The binder, an antibody Fv, covered a helical face of its target that mixed valines with polar and acidic residues, together with the neighbouring strands and the N-terminal segment. The target was a DUF7294 domain-containing protein from Kyanoviridae.

Target sequence: MSTAQETVQGIVIDVCSKSFLLLSNQGSTKQVNCDTTEEFMNVLEVVTSNLEPDQIEYADIAIYEKTQH

Starting design: VH: QVQLRESGPGLVKPSQTLSLTCTVSGDSVLNRGTKWNWIRQRPGRGLEWIGYINYSGRTNYNPSLRSRIAISLETAKNQLSLRLSSVSAADTAIYYCARITLFASERHLYVFFDFWGQGTLVTVSS VL: DIQMTQSPSSLSASVGDRVTITCRASHNIYIELNWYQQKPGKAPKLLIYAASNLQSGVPSRFSGSGSRTDFTLTISSLQPEDFAAYYCQQSYDRTYTFGQGTRLEIK

A model of the two together, with the target as the first chain:
């Protein structure tokens, strides 16, 4: 999704659906969907390593802990 | 288009501080979607990542160099800088600045250096 | 931190040869591995991102594969312009570590 002029501004993480919704500076969105918990956790590591906390929102934080176990 | 250009003195004496500036055009150093990096290449050696700074001023440094590195933004000039203290001949290298950006497809996130400066040679010599 | 080991350090091959360069990560980095080409006197150029995705404008003779810790860059039919250094680089964590590089020489 990112180009030289279109860059990721923030992300919404949905633990239940194992998905990430990226929001750009130009108002576009892109959704990344993971099939397995392992894939989700790997993408999550990339997200948290590359974005600041104020760029990250969680769709449902209470469910996250239950689904990881 | 996004362009990066390194500048600074080509010669630095041992024990002094190496100071470099990267001037960015076609993008803002305050762009929230990117990180601004320094990378060097010593003679006959490979690429070595030095560190980055982002829009919020947060930095992260190569652990092997961390104690000697300071990276900062000069936002009024749309620049980032590198200071490397207590240099020796081992710090002689071509220094690059580079932009890293997060990309996405339907299945994966990608992170890579999409724009590089041309590089500037810094020699540490008496 | 994550360490990246490339092999071989240098390689000689003839035009038309199939060339394989490997990169091994000290930790599981999923698919977050990029390949760059660097010609003498030039900044590095992205070839492959996320292990296997060919960057726009890169010839189709270049390909990448692998995941987790073991990754491979392949040139299916070596051309004279492919004489260069090649670097893998991981983007899994906050430290963007490069492999030590592979010099590819044309016989």
């Amino acid at each position: 999704m990112s180009t030289a002029q279109e860059t990721v501004q923030g992300i919404v993480i949905d633990v239940c659906s194992k998905s990430f919704l990226l929001l750009s500076n130009q108002g576009s969105t892109k959704q990344v969907n993971c099939d397995t918990t392992e894939e989700f956790m790997n993408v999550l590591e990339v997200v948290t390593s590359n974005l600041e906390p104020d760029q990250i929102e969680y769709a449902d934080i209470a469910i996250y802990e239950k689904t990881q176990h | 288009q996004v362009q990066l250009r390194e500048s600074g003195p080509g010669l630095v004496k041992p024990s002094q501080t190496l100071s470099l500036t990267c001037t960015v055009s076609g993008d803002s150093v305050l762009n929230r979607g990117t990180k601004w990096n320094w990378i060097r290449q010593r003679p006959g050696r490979g690429l070595e990542w030095i560190g980055y700074i982002n829009y919020s001023g947060r930095t992260n440094y190569n652990p092997s160099l961390r104690s000697r590195i300071a990276i900062s933004l000069e936002t009024a000039k749309n620049q980032l800088s590198l200071r490397l203290s207590s240099v020796s001949a081992a710090d002689t290298a071509i220094y690059y600045c580079a932009r890293i950006t997060l990309f996405a497809s339907e299945r994966h996130l990608y992170v890579f250096f999409d724009f590089w400066g041309q590089g500037t040679l810094v020699t540490v010599s008496s | 931190d994550i360490q990246m080991t490339q092999s071989p350090s240098s390689l000689s091959a003839s035009v038309g040869d199939r060339v394989t360069i490997t990169c091994r990560a000290s930790h599981n980095i999923y698919i977050e591995l990029n390949w760059y080409q660097q010609k003498p006197g030039k900044a590095p150029k992205l070839l492959i991102y996320a292990a296997s995705n060919l960057q726009s404008g890169v010839p189709s003779r270049f390909s990448g594969s692998g995941s987790r810790t073991d990754f491979t860059l392949t040139i299916s039919s070596l051309q004279p312009e492919d004489f260069a250094a090649y670097y893998c680089q991981q983007s899994y964590d906050r430290t963007y570590t490069f492999g030590q590089g592979t010099r590819l020489e044309i016989k």

All structures and outcomes were computed, and none was measured experimentally. Residues were numbered sequentially along each chain, not by an antibody scheme.

## Variant 1

Light-chain glutamate 32, which lay against target Val46, was changed to phenylalanine. Introducing this mutation was predicted to raise binding, and it was carried forward. The ring reached both Val43 and Val46 of the target, whose greasy side chains probably suited it better than a carboxylate.

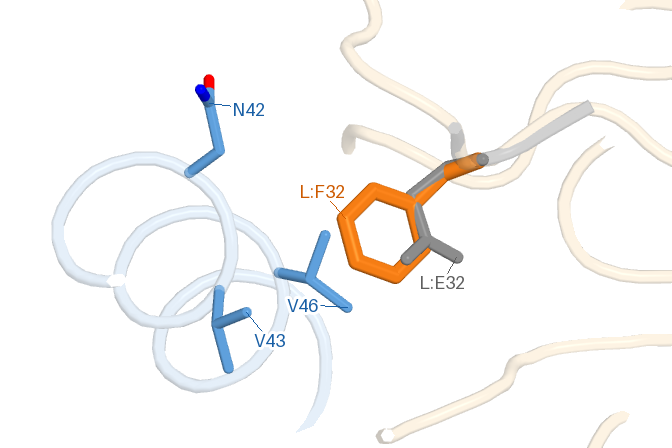
Light-chain glutamate 32 to phenylalanine near target Asn42, Val43 and Val46, with the old side chain gray, the new one orange and the target blue. Only one of the repeated predictions is pictured each time, with dashes for its possible hydrogen bonds; the description keeps to bonds found in a majority of the models.

## Variant 2

Heavy-chain lysine 35 was changed to glutamine. The lysine had hydrogen-bonded to the backbone of target Ser49 and rested on Asn50. The mutation was expected to weaken the complex and was dropped. Glutamine only grazed those residues, suggesting that lysine's reach or charge mattered.

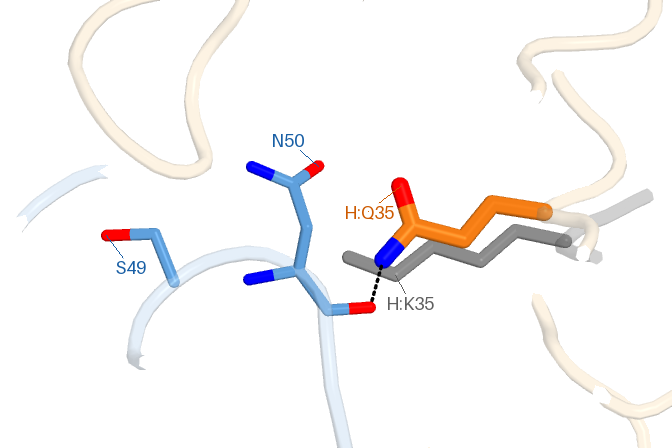
Heavy-chain lysine 35 to glutamine, with target Ser49 and Asn50.

## Variant 3

Heavy-chain serine 105, which brushed target Lys30 and Val32, was changed to glutamate. The prediction classed this as affinity-neutral, and it was set aside. Despite its opposite charge, glutamate formed no salt bridge with target Lys30.

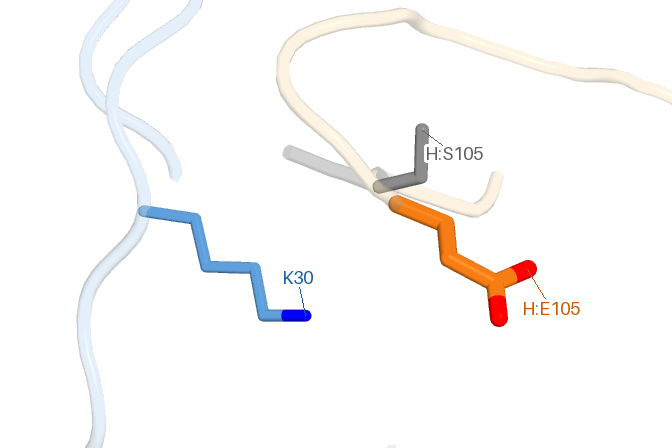
Heavy-chain serine 105 to glutamate, with target Lys30.

## Variant 4

Heavy-chain glycine 33, in faint contact with target Thr7, Val8 and Gln9, was changed to serine. The modelled binder gripped about as firmly as the best design so far, which stayed in place. Serine hydrogen-bonded to target Thr7, Gln9 and the Val8 backbone, and the heavy-chain CDR3 loop gained backbone bonds to target Glu6 and Val8. Lost packing on target Val43 may have offset these gains.

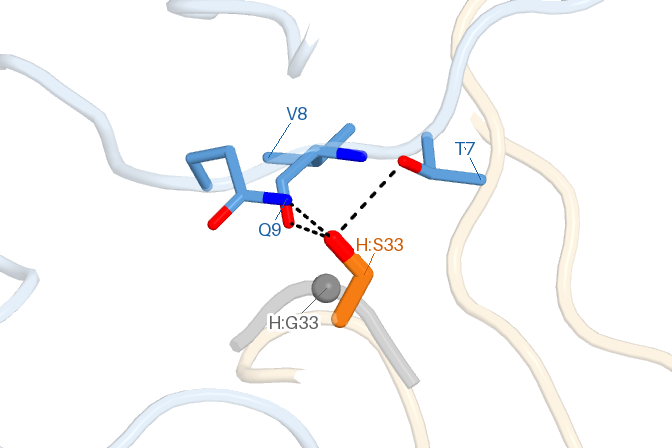
Heavy-chain glycine 33 to serine, with target Thr7, Val8 and Gln9.

## Variant 5

Heavy-chain phenylalanine 103, which skimmed target Glu6 and Val8, was changed to leucine. The computed verdict was inconsequential, and the mutation was not kept. Leucine made similarly marginal contacts, so the ring had probably contributed little in this design.

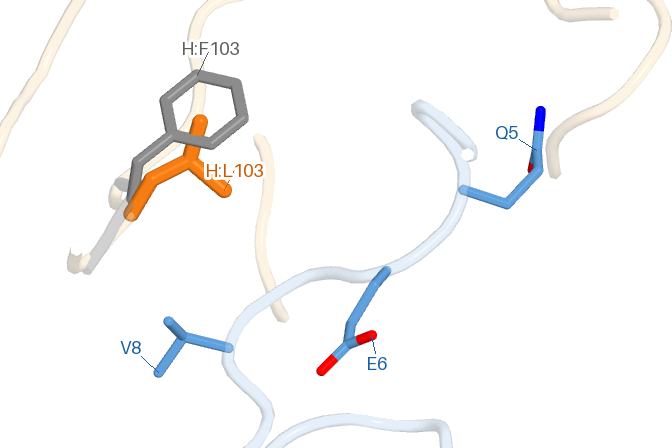
Heavy-chain phenylalanine 103 to leucine, with target Gln5, Glu6 and Val8.

## Variant 6

Heavy-chain lysine 35 to isoleucine and threonine 101 to arginine were combined with light-chain tyrosine 92 to aspartate. On the target, the lysine had bonded to the Ser49 backbone, the threonine had touched Thr7, and the tyrosine had bonded to Asn42 while covering Glu45 and Val46.

Together they gave a severely compromised predicted affinity and were dropped. Arginine reached the backbone of target Thr3 and Glu6, but isoleucine could not hydrogen-bond, and aspartate gave up the ring's packing while placing acid near target Glu45. Either loss could have contributed.

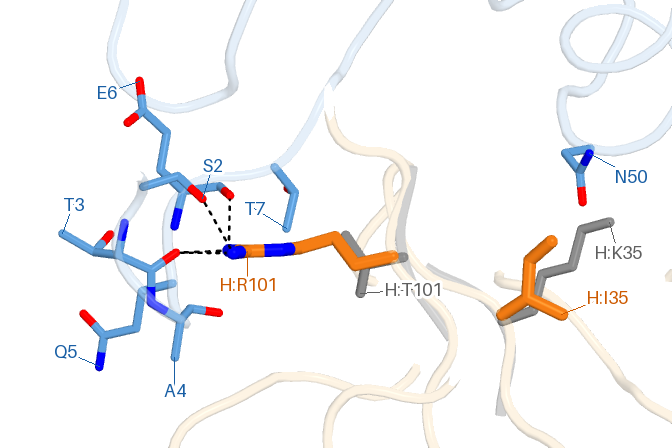
Heavy-chain threonine 101 to arginine and lysine 35 to isoleucine, with target Ser2 through Thr7 and Asn50.

## Variant 7

The heavy chain received glycine 33 to serine, serine 105 to glutamate and arginine 107 to glycine. The first two residues had hardly touched the target, while the arginine had formed a salt bridge with target Asp35. Introducing the set was predicted to raise binding, and all three were carried forward.

Ser33 made the same bonds as in variant 4, the backbone bonds to target Glu6 and Val8 reappeared, and Glu105 remained peripheral. Heavy-chain Gly107 paired backbone to backbone with target Gln31, perhaps helped by its flexibility. The other two mutations had each been neutral alone, which pointed to Gly107 or to cooperation within the set.

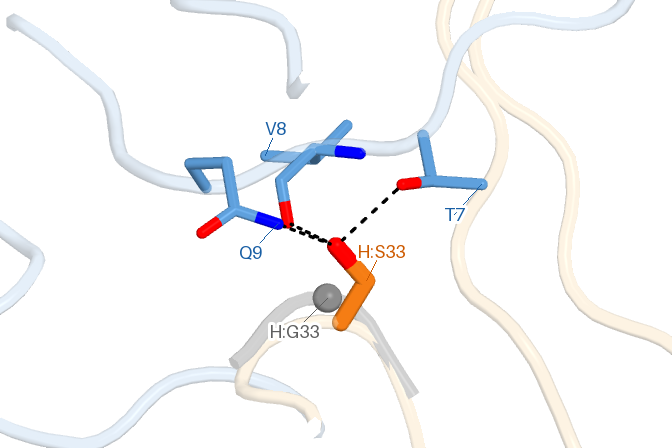
Heavy-chain glycine 33 to serine, with target Thr7, Val8 and Gln9.

## Variant 8

Heavy-chain tyrosine 52, just within reach of target Ser49, was changed to phenylalanine. This was expected to leave the complex essentially unchanged and was not retained. Phenylalanine made no lasting contact, and the hydroxyl appeared dispensable.

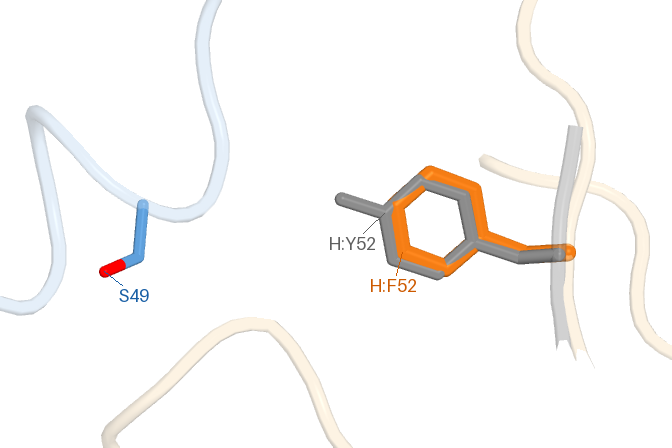
Heavy-chain tyrosine 52 to phenylalanine, with target Ser49.

## Variant 9

Heavy-chain alanine 104 to valine accompanied light-chain tyrosine 30 to tryptophan and tyrosine 96 to lysine. On the target, the alanine had bonded to the Glu6 backbone and touched Leu22 and Lys30. Light-chain Tyr30 had covered target Glu39 and Asn42, and Tyr96 had bonded to Asn50.

The combination was classed as neutral for predicted affinity and set aside. Valine and tryptophan widened their contacts, and lysine kept the bond to target Asn50. The loop lost its bonds to target Gln31, possibly cancelling the extra packing.

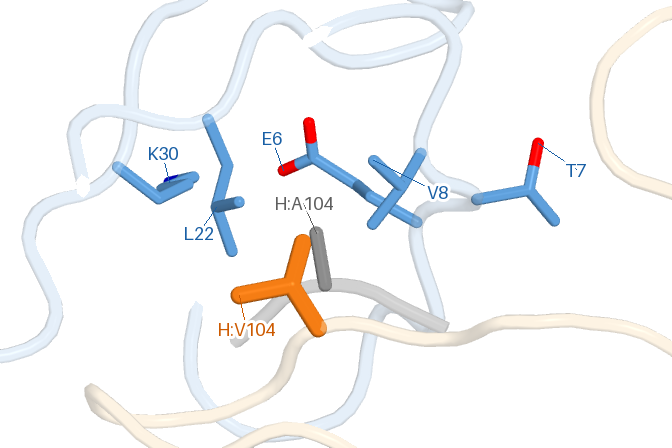
Heavy-chain alanine 104 to valine, with target Glu6, Thr7, Val8, Leu22 and Lys30.

## Variant 10

The heavy chain received tyrosine 52 to alanine, phenylalanine 103 to proline and glycine 107 to aspartate. The tyrosine had grazed target Ser49, the phenylalanine had by now settled on target Gln5 and Thr7, and the glycine had paired with target Gln31.

The modelled binder gripped less firmly and was discarded. Alanine made no steady contact, proline retained little packing, and aspartate lost the backbone bond. A distorted loop was plausible, though no single mutation could be blamed.

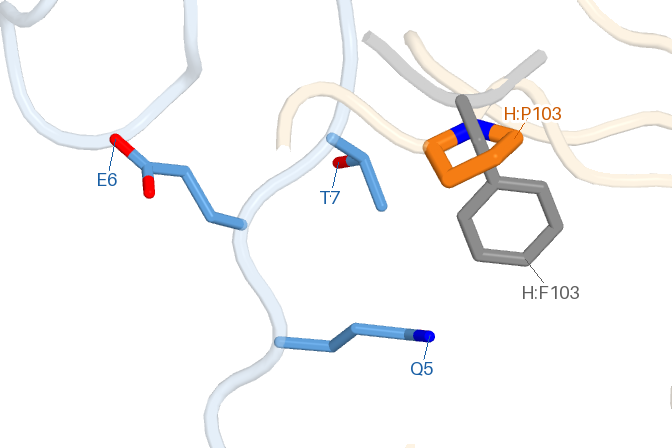
Heavy-chain phenylalanine 103 to proline, with target Gln5, Glu6 and Thr7.

## Variant 11

Light-chain arginine 94, which bonded to the backbone of target Thr48 and lay on Ser49, was changed to lysine. The predicted effect was inconsequential, and arginine stayed. Lysine kept the packing without the hydrogen bond, suggesting that the bond was worth little.

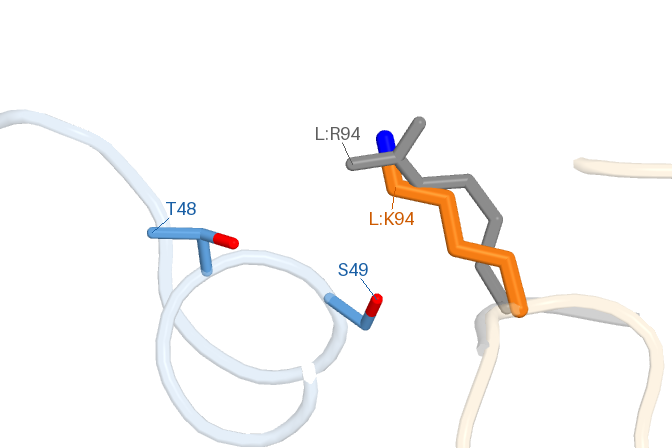
Light-chain arginine 94 to lysine, with target Thr48 and Ser49.

## Variant 12

Heavy-chain arginine 58 to leucine and glutamate 105 to isoleucine were joined by light-chain tyrosine 96 to glutamate. On the target, the arginine had formed a salt bridge with Glu52, the glutamate had brushed Leu22 and Lys30, and the tyrosine had bonded to Asn50.

Predicted affinity was compromised, and the set was dropped. Leucine scarcely reached target Glu52, and the other two made no steady contact. Losing both polar links, along with heavy-chain Ala104's packing, was a likely cause.

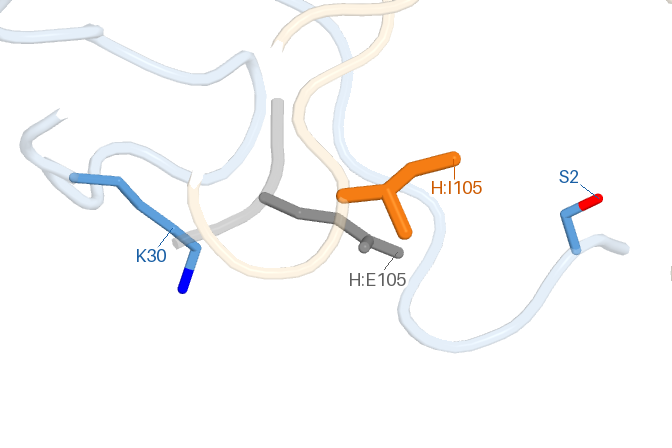
Heavy-chain glutamate 105 to isoleucine, with target Ser2 and Lys30.

## Variant 13

Heavy-chain serine 33, bonded to target Thr7, Val8 and Gln9, was changed to glutamine. Introducing it was predicted to lower binding sharply, so serine stayed. Glutamine lay against target Thr7 and Val8 but made none of the hydrogen bonds. It was probably too long for the site.

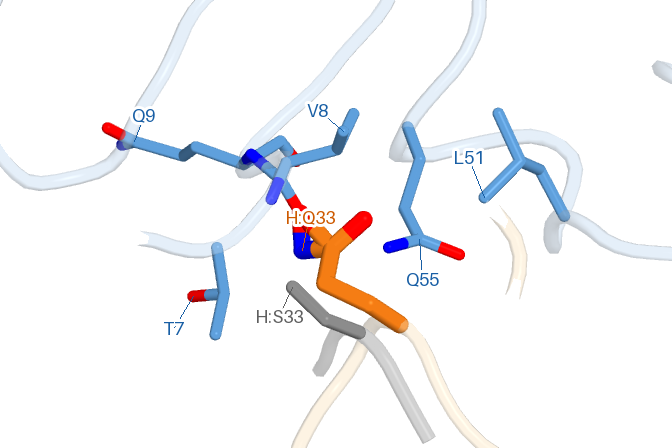
Heavy-chain serine 33 to glutamine, with target Thr7, Val8, Gln9, Leu51 and Gln55.

## Variant 14

Heavy-chain arginine 58 to serine and histidine 108 to glutamate were combined with light-chain tyrosine 30 to alanine. On the target, the arginine had paired with Glu52, the histidine had skimmed Leu22, Gln31 and Val32, and the tyrosine had covered Glu39 and Asn42.

The complex was expected to be about as stable as before, and the set was not kept. Serine still hydrogen-bonded to target Glu52, glutamate stayed marginal, and alanine still touched target Asn42. New contacts elsewhere, with target Val46 and Glu38, may have compensated for the lost salt bridge and ring.

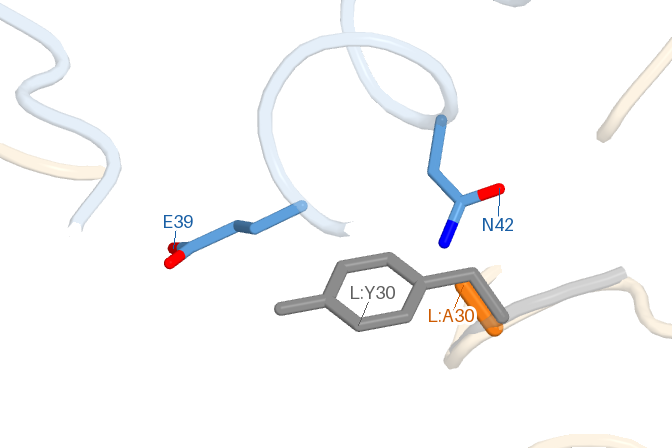
Light-chain tyrosine 30 to alanine, with target Glu39 and Asn42.

## Variant 15

Heavy-chain tyrosine 55 to glutamine accompanied light-chain phenylalanine 32 to methionine and arginine 94 to glutamate. On the target, the tyrosine had lain across Glu52 and Gln55 and bonded to Asp54. The phenylalanine had touched Val46, and the arginine Thr48 and Ser49.

The prediction classed the set as strongly affinity-reducing, and it was discarded. Methionine and glutamate kept their packing, although the bond to target Thr48 went, while glutamine nearly lost contact. The missing tyrosine ring was a suspect, but was not isolated.

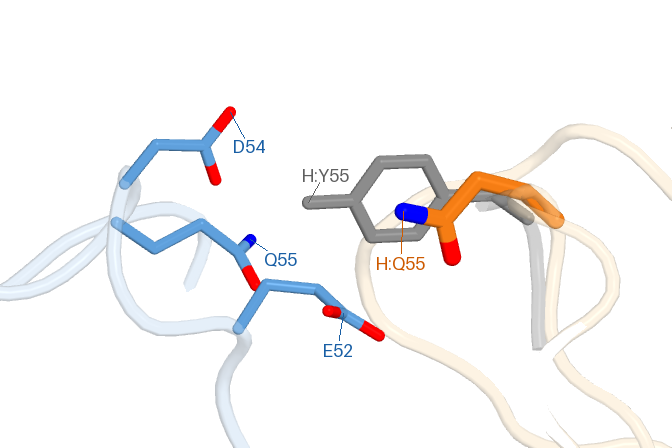
Heavy-chain tyrosine 55 to glutamine, with target Glu52, Asp54 and Gln55.

## Variant 16

The heavy chain received tyrosine 55 to aspartate, phenylalanine 103 to tyrosine and phenylalanine 112 to tryptophan. The tyrosine had engaged target Glu52, Asp54 and Gln55, Phe103 had rested on target Gln5 and Thr7, and Phe112 had grazed that Gln5.

The modelled binder gripped far less firmly and was dropped. None of the new residues held steady contact. Aspartate may have been repelled by the acidic patch, and the larger rings may have displaced the target's N-terminal segment.

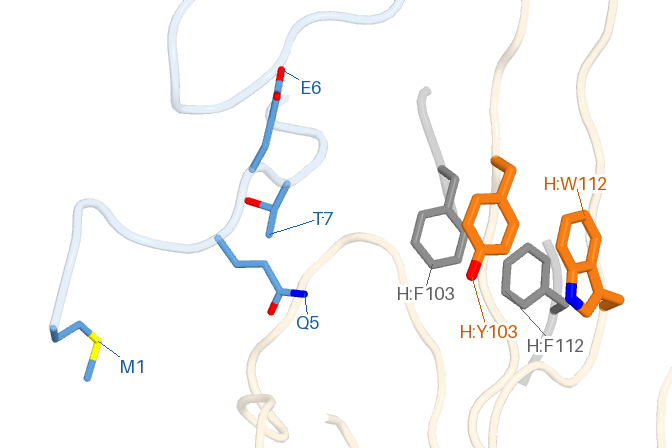
Heavy-chain phenylalanine 103 to tyrosine and phenylalanine 112 to tryptophan, with target Met1, Gln5, Glu6 and Thr7.

## Variant 17

Heavy-chain serine 33, with its bonds to target Thr7, Val8 and Gln9, was changed to histidine. The computed verdict was strongly detrimental, and serine again stayed. Histidine reached target Asn25 but kept only the bond to Thr7. Since glycine had been tolerated and glutamine had not, size seemed to be the constraint.

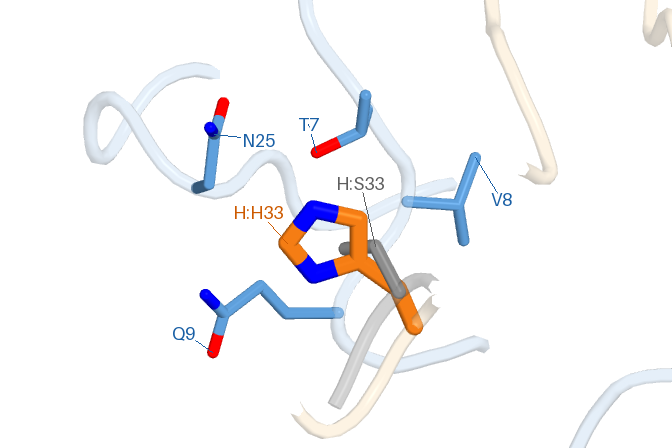
Heavy-chain serine 33 to histidine, with target Thr7, Val8, Gln9 and Asn25.

## Variant 18

Heavy-chain tyrosine 55, which covered target Glu52 and Gln55 and bonded to Asp54, was changed to phenylalanine. Predicted affinity was conserved, and tyrosine was retained. Phenylalanine kept the packing without the hydrogen bond, suggesting that the ring mattered more than the hydroxyl.

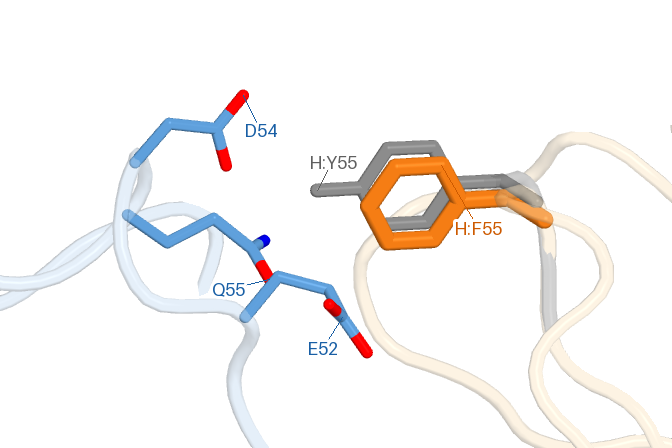
Heavy-chain tyrosine 55 to phenylalanine, with target Glu52, Asp54 and Gln55.

## The final design

Variant 7 was the best overall, with a confidently modelled interface and far better predicted binding than the start. It carried light-chain glutamate 32 to phenylalanine and heavy-chain glycine 33 to serine, serine 105 to glutamate and arginine 107 to glycine.

Final sequence: VH: QVQLRESGPGLVKPSQTLSLTCTVSGDSVLNRSTKWNWIRQRPGRGLEWIGYINYSGRTNYNPSLRSRIAISLETAKNQLSLRLSSVSAADTAIYYCARITLFAEEGHLYVFFDFWGQGTLVTVSS VL: DIQMTQSPSSLSASVGDRVTITCRASHNIYIFLNWYQQKPGKAPKLLIYAASNLQSGVPSRFSGSGSRTDFTLTISSLQPEDFAAYYCQQSYDRTYTFGQGTRLEIK

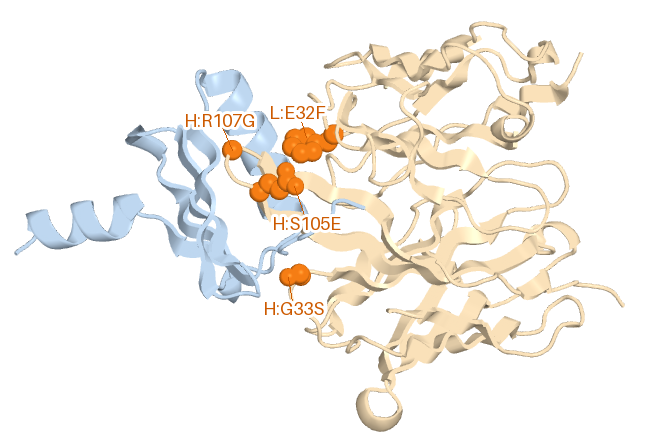
The final complex, with the target pale blue, the binder pale orange and the side chains that differ from the start as orange spheres.

## What the target wanted

On the target's helical face, the predictions favored a hydrophobic ring at light-chain 32 over Val46, and a lysine at heavy-chain 35 reaching Ser49 and Asn50. Less certainly, they favored aromatic residues at light-chain 92, by target Asn42, and heavy-chain 55, across target Glu52 and Gln55.

Along the target's N-terminal segment and strands, they favored a small residue at heavy-chain 33 and a CDR3 loop able to pair with the backbone of target Glu6, Val8 and Gln31, as it did with serine at heavy-chain 33 and glycine at 107.

Bulk at heavy-chain 33 and glutamine at heavy-chain 35 were the clearest things to avoid. Acids at heavy-chain 55 or light-chain 92, 94 and 96 also looked unfavorable against this acidic surface, though they were tried only in combinations.